# Shaping a nanobody against a DNA polymerase III domain

The target is a DNA polymerase III subunit alpha C-terminal domain-containing protein from unclassified Candidatus Omnitrophota, possibly just one domain of it: MDEVQSRFTRAISIDLQTAGLEIDTLKQIQQILVNHRGKTPVYINFRDHQGKAAVINSGDRFRVVASDTLMLELEKIAGENSVKIT

The starting nanobody is: QVQLQESGGGLVQAGGSLRLSCVASGRISSGSLDVWFRQAPGKERKFVAAIVGTLTIDAESVKGRFTISRDNAKNTVHLQMNSLKPEDTAVYYCHSLDFYTFEHYWGKGTQVTVSS

This is the structural model for those sequences.
Amino acid sequence: MDEVQSRFTRAISIDLQTAGLEIDTLKQIQQILVNHRGKTPVYINFRDHQGKAAVINSGDRFRVVASDTLMLELEKIAGENSVKIT
Amino acid sequence: QVQLQESGGGLVQAGGSLRLSCVASGRISSGSLDVWFRQAPGKERKFVAAIVGTLTIDAESVKGRFTISRDNAKNTVHLQMNSLKPEDTAVYYCHSLDFYTFEHYWGKGTQVTVSS
């Protein structure tokens, strides 16, 4: 399951709400990504309560293995349904 | 390597205004999160405002009074501070997080003192 999902995944997108955003949350996300290095790029979407968004590409240096473990770890920090595969 | 330098601090009367600037010596990409923090003597450093792309985030204590903005042509982030109160007295630090490299850059700080 995880191996097949990783082979077809073009990117992982993390949605972060700007309300209550803390630098410690970003540091935790960074550490999780570093612990799961691989080939799948990561995008971070910052959203406000009105739905306005800014998208940041984490670049080639922070590519990950798109596994269920990674998705669960990220969702613990960024919230339920905050991590999507595209 | 990015180096940040704050300016625009000083002494101001309560109710007054100041405009802080944070100039980067290297490239600030559109993919960075730029933040103003402040630290009063003996207190922890506290979030004030942040900008990422076109989105701004304000701490509740400064909402409606402070405005963060970015001038990409000048590699500069600004903090417009209006209706200043004595409790705004602090050293103000700019901070940039580069999401491409996950590198953190800090300025050395600029003192803001608001007298009653």

The site spans a target helix bearing Ile23, Leu26, Lys27, Gln30 and Leu33, strands bearing Ile44, Phe46 and Ile56, and a loop from Ser58 to Phe62. The binder's CDR2 lies against the strands, while CDR3 reaches all three elements. Numbering is sequential along each chain and follows no antibody scheme. All structures and changes in binding here are predictions, not measurements.

## Round 1

What does G31I/Y100W, in CDR1 and CDR3, do to the starting design? Predicted affinity decreases. Binder Gly31 has no stable contact beforehand, and Tyr100 rests on target Gly59. The bulkier variant cannot be placed reliably, so the cause is unclear.

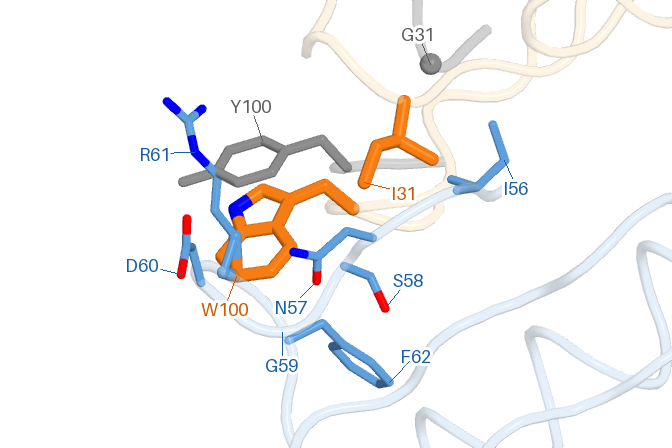
G31I/Y100W near target Ile56 to Phe62, with old side chains gray, new ones orange and target residues blue. Throughout, dashed lines are the polar contacts of just the one model drawn; the description keeps to bonds found in a majority of the models.

## Round 2

How does CDR2 respond to V52I/L55W? The predicted effect is negative. Binder Val52 and Leu55 both originally touch target Phe46. Enlarging them may crowd that surface, though the variant's position is uncertain.

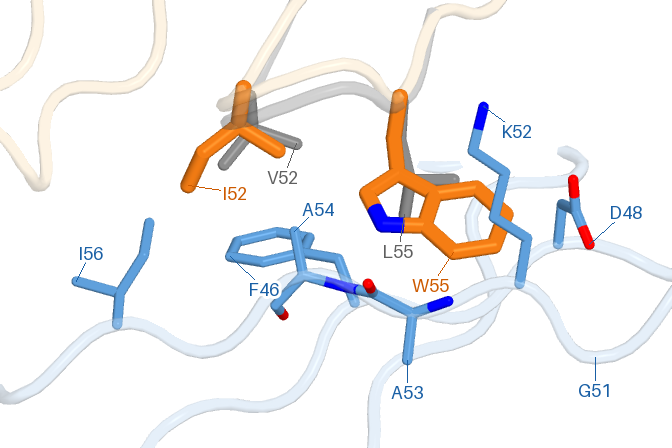
V52I/L55W laid onto the earlier design's pose, near target Phe46, Lys52 and Ile56.

## Round 3

What follows from F102W, in CDR3? It brings a large predicted gain and becomes the running best. Binder Phe102 touches target Gln30, Leu33 and Phe62, and its backbone hydrogen-bonds to Gln30. Tryptophan keeps all this, reaches Leu26, Ile29 and Ile44, and hydrogen-bonds to Ser58. The larger indole probably fills the hydrophobic space between helix and strand more fully, while offering an NH that phenylalanine lacks.

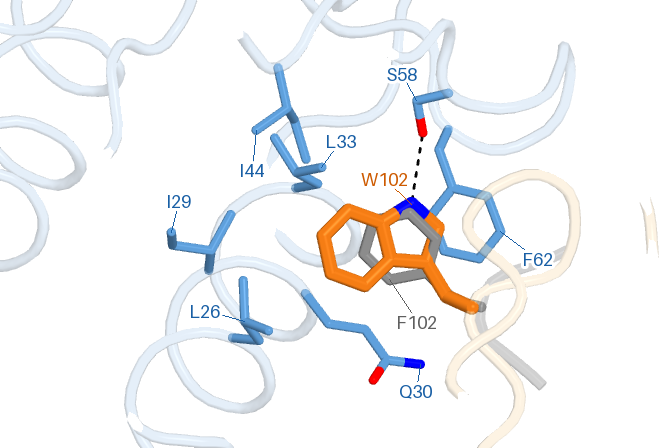
F102W among target Leu26, Ile29, Gln30, Leu33, Ile44, Ser58 and Phe62.

## Round 4

With Trp102 in place, how does L55M/F99L fare? Predicted affinity decreases sharply. In the running best, binder Leu55 lies along the strands and Phe99 meets target Leu26, Ile44, Phe46 and Ile56. Leucine may cover this broad patch poorly, but the variant has no dependable pose and either substitution could be responsible.

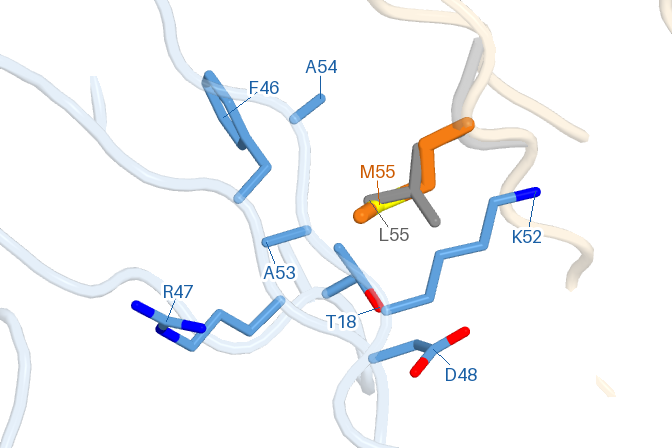
L55M near target Phe46, Asp48, Lys52 and Ala54.

## Round 5

What about G31N alone? It is predicted to be neutral and is not kept. Where binder Gly31 only grazes target Ile56, asparagine packs against it and hydrogen-bonds to the Asn57 backbone. However, binder Phe37 and His95 lose touch with target Ile23, which may cancel the benefit.

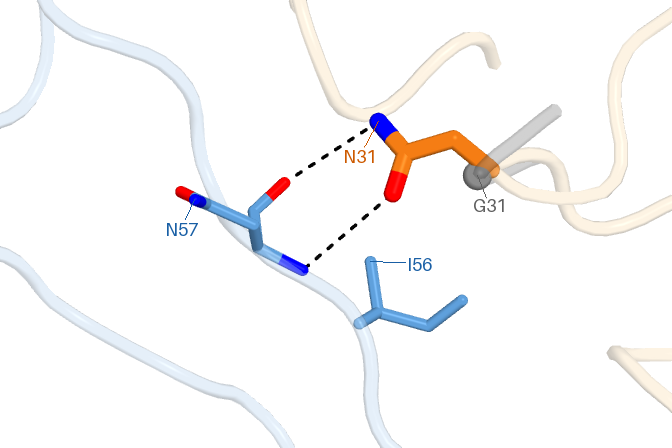
G31N beside target Ile56 and Asn57.

## Round 6

How do the neighbouring CDR3 substitutions F99Y/Y100V turn out? They give a large predicted loss. A hydroxyl may suit the hydrophobic surroundings of binder Phe99 badly, and valine removes the ring beside target Gly59. Without a trustworthy pose, both explanations are tentative.

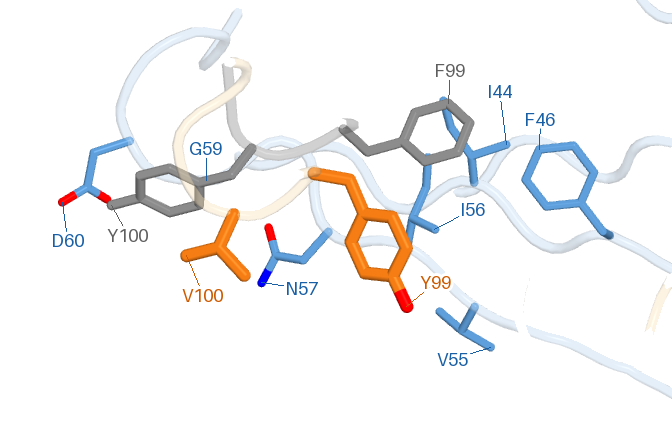
F99Y/Y100V near target Ile44, Phe46, Ile56 and Gly59.

## Round 7

What happens when G31Q/G53K replaces glycines in CDR1 and CDR2? Predicted affinity increases, and both join the running best. The glycines only brush the target strand. Binder Gln31 and Lys53 now pack against target Ile56 and hydrogen-bond to the backbones of Asn57 and Val55, respectively, although binder Leu55 loses target Arg47.

Long side chains with polar tips can cover a hydrophobic residue while reaching exposed backbone. Asn31 made similar contacts without benefit, which hints at a role for Lys53, but neither substitution is tested alone.

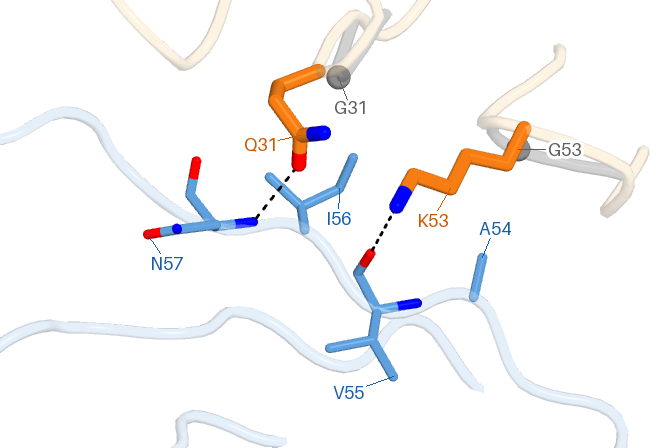
G31Q/G53K along target Ala54, Val55, Ile56 and Asn57.

## Round 8

Where does F99W/Y100E take the design? The predicted effect is strongly negative. Binder Trp99 retains target Leu26, Phe46 and Ile56, but loses Ile44 and the backbone hydrogen bond that Phe99 now makes with Gly59. Glu100 gives up tyrosine's packing on Gly59 and merely skims the loop. The indole may fit less well here than at 102, though glutamate could also explain the result.

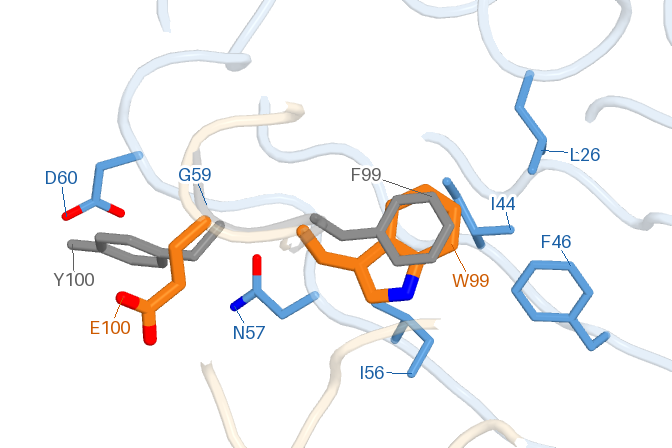
F99W/Y100E near target Leu26, Ile44, Phe46, Ile56 and Gly59.

## Round 9

Does Y100F/T101I, in CDR3, make a difference? Predicted affinity is essentially unchanged, and the running best stands. Binder Phe100 still rests on target Gly59, suggesting that tyrosine's hydroxyl is dispensable. Ile101, like threonine, hardly reaches the target. Binder Gln31 gains packing on Asn57, while Phe99 loses its bond to Gly59.

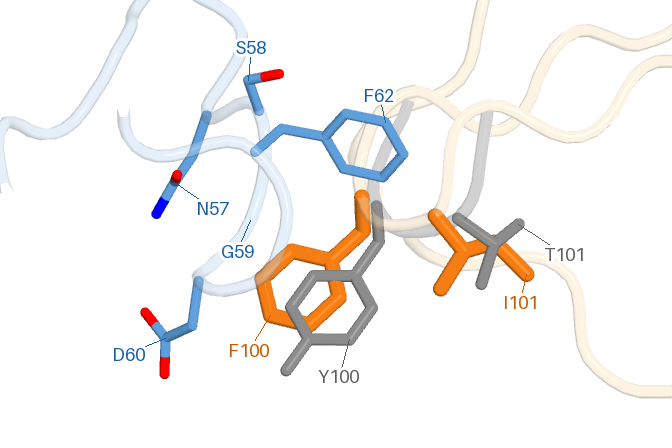
Y100F/T101I beside target Gly59 and Phe62.

## Round 10

What does F99P do by itself? It is predicted to diminish binding greatly, and no reliable pose emerges. Proline lacks both a backbone NH and the ring with which binder Phe99 spans target Leu26, Ile44, Phe46 and Ile56. It also constrains the loop, so packing and backbone shape may both suffer.

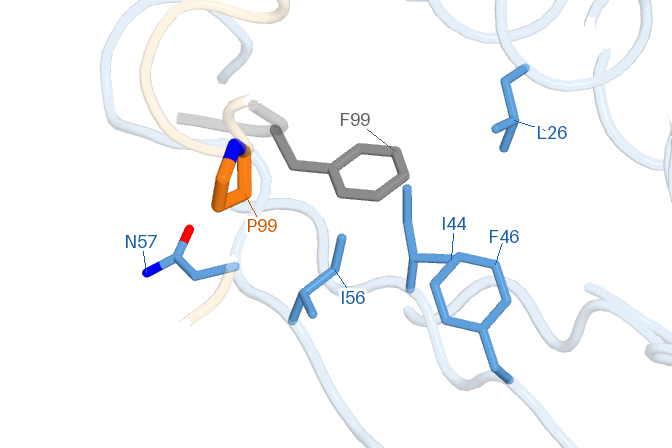
F99P near target Leu26, Ile44, Phe46 and Ile56.

## Round 11

How do the aromatic rings of S32Y/T101F, in CDR1 and CDR3, perform? The pair is predicted to be deleterious. Binder Ser32 grazes target Ile56, whereas Tyr32 finds no lasting contact. Phe101 stays as peripheral as threonine, near target Arg61 and Phe62. These faint contacts do not explain the loss.

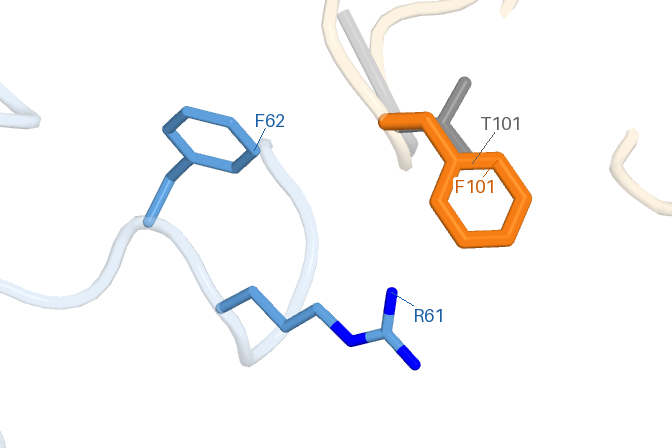
T101F near target Arg61 and Phe62.

## Round 12

What comes of L55Y/T101P, in CDR2 and CDR3? A large predicted loss follows. Binder Tyr55 reaches target Thr18 and hydrogen-bonds to Asp48, but abandons leucine's contacts with Phe46 and Ala54. Pro101 remains marginal, and the bond between binder Phe99 and target Gly59 disappears. Lost hydrophobic packing or a stiffened CDR3 may outweigh the new hydrogen bond.

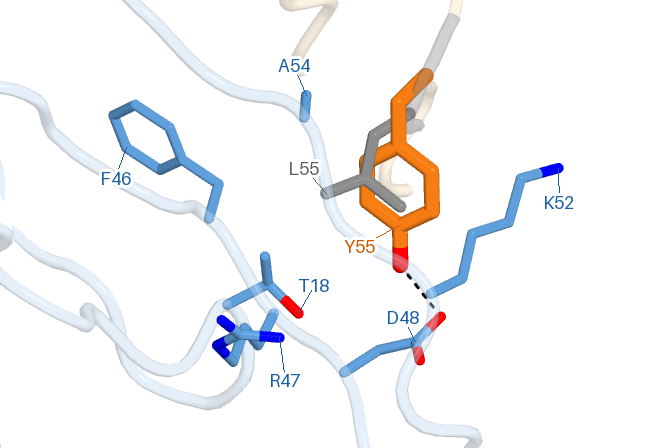
L55Y among target Thr18, Phe46, Asp48, Lys52 and Ala54.

## Round 13

What is the effect of L97V/H104F, both in CDR3? It is predicted to boost binding and becomes the running best. Binder Val97 largely withdraws from target Leu26, which leucine touched. Phe104 keeps histidine's contact with Lys27 and adds Ile23 and Leu26. A nonpolar ring plausibly suits this helix face, with valine perhaps making room, though their contributions are not separated.

Elsewhere, binder Gln31 gains packing on target Asn57 and Lys53 on Ala54, and Tyr100 forms a backbone hydrogen bond with Gly59.

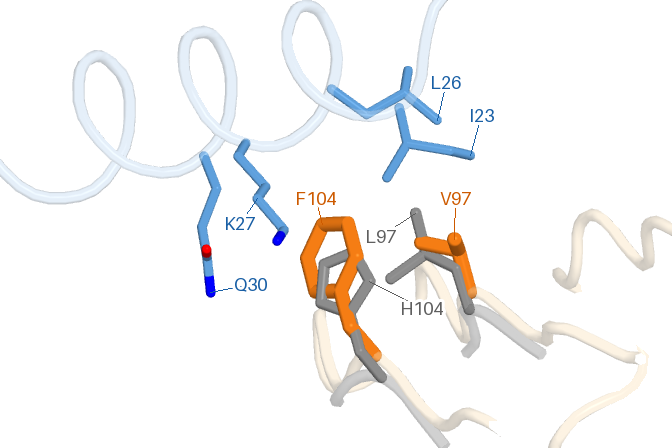
L97V/H104F against target Ile23, Leu26 and Lys27.

## Round 14

How does this design take F99T/F104L? Predicted affinity decreases steeply. Binder Thr99 keeps only target Ile56, Leu104 loses Ile23, and the backbone bonds to Gly59 vanish. The smaller side chains probably leave too much hydrophobic surface uncovered.

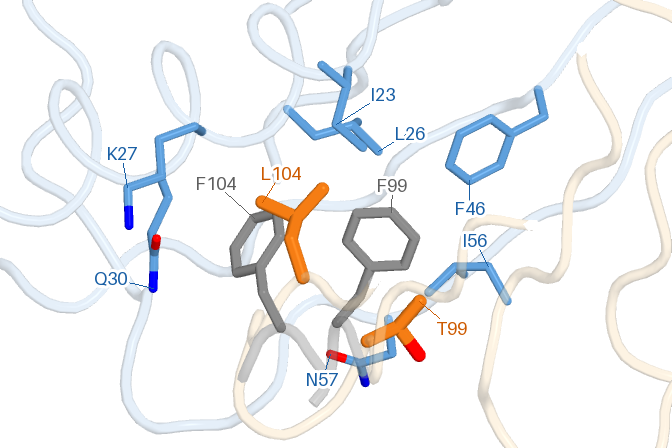
F99T/F104L near target Ile23, Leu26, Lys27, Phe46 and Ile56.

## Round 15

And L55E/F99P? The pair is predicted to be highly deleterious. The binder shifts, with Glu55 hydrogen-bonding to the target Val55 backbone and Pro99 to Ser58. Both leave Phe46, and binder Gln31 loses its hold on the strand. Binder Leu33 moves onto Phe46 and Ile56, apparently without making up for the missing packing.

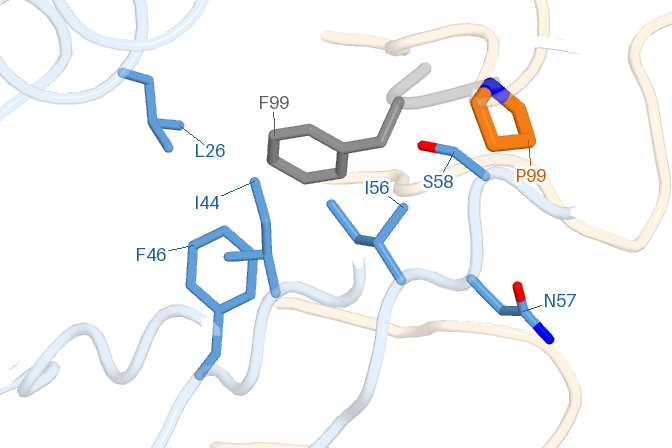
F99P near target Phe46, Ile56 and Ser58.

## Round 16

What does Y100H/F104L bring? The result is a large predicted loss. Binder His100 loses tyrosine's packing and backbone bond with target Gly59, while Leu104 keeps Ile23 and Lys27 but lets go of Leu26. Both Leu104 variants cover less helix than phenylalanine, although each carries another substitution that may share the blame.

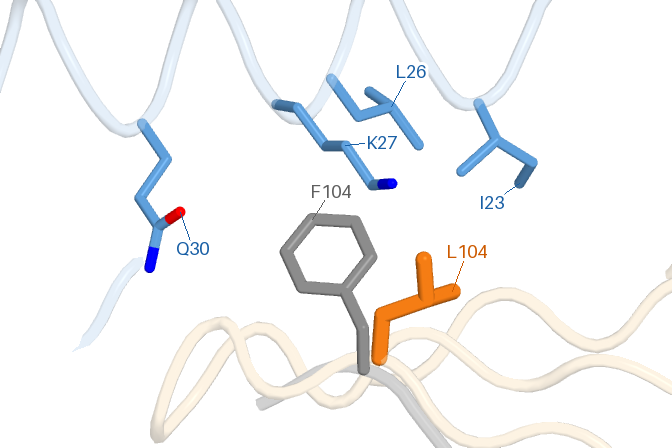
F104L beside target Ile23, Leu26 and Lys27.

## What the target wants

The best design comes from round 13 and carries G31Q/G53K/L97V/F102W/H104F, with a confidently modelled interface and a large predicted gain over the start: QVQLQESGGGLVQAGGSLRLSCVASGRISSQSLDVWFRQAPGKERKFVAAIVKTLTIDAESVKGRFTISRDNAKNTVHLQMNSLKPEDTAVYYCHSVDFYTWEFYWGKGTQVTVSS

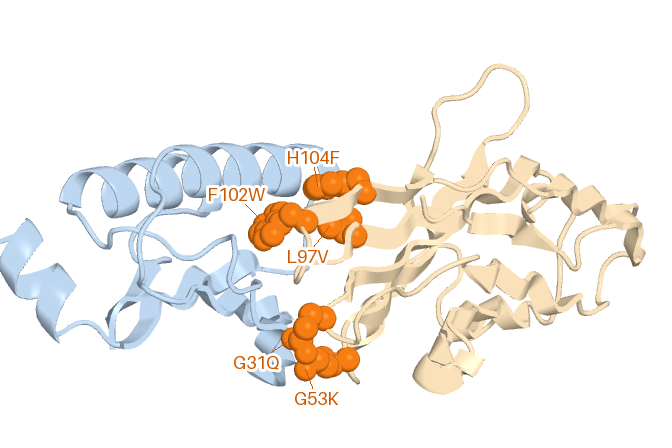
The final complex, with the target pale blue, the binder pale orange and side chains that differ from the start as orange spheres.

The predictions favor an aromatic CDR3 covering the target's hydrophobic helix and strands. Binder Trp102 has the clearest support, reaching from target Leu26 and Leu33 to Ile44 and Phe62. Phenylalanine suits binder position 99, against target Phe46 and Ile56, and position 104, together with Val97, along the helix. Tyrosine or phenylalanine at 100 maintains packing on target Gly59.

Along the strands, they favor keeping binder Val52 and Leu55 on target Phe46, with the long, polar-tipped Gln31 and Lys53 reaching the target backbone.

They disfavor replacing Phe99 or Leu55, shrinking Phe104, adding rings at the peripheral positions 32 and 101, and trading hydrophobic packing for a hydrogen bond. Apart from F99P, these warnings rest on paired substitutions, so the fault of any single residue remains uncertain.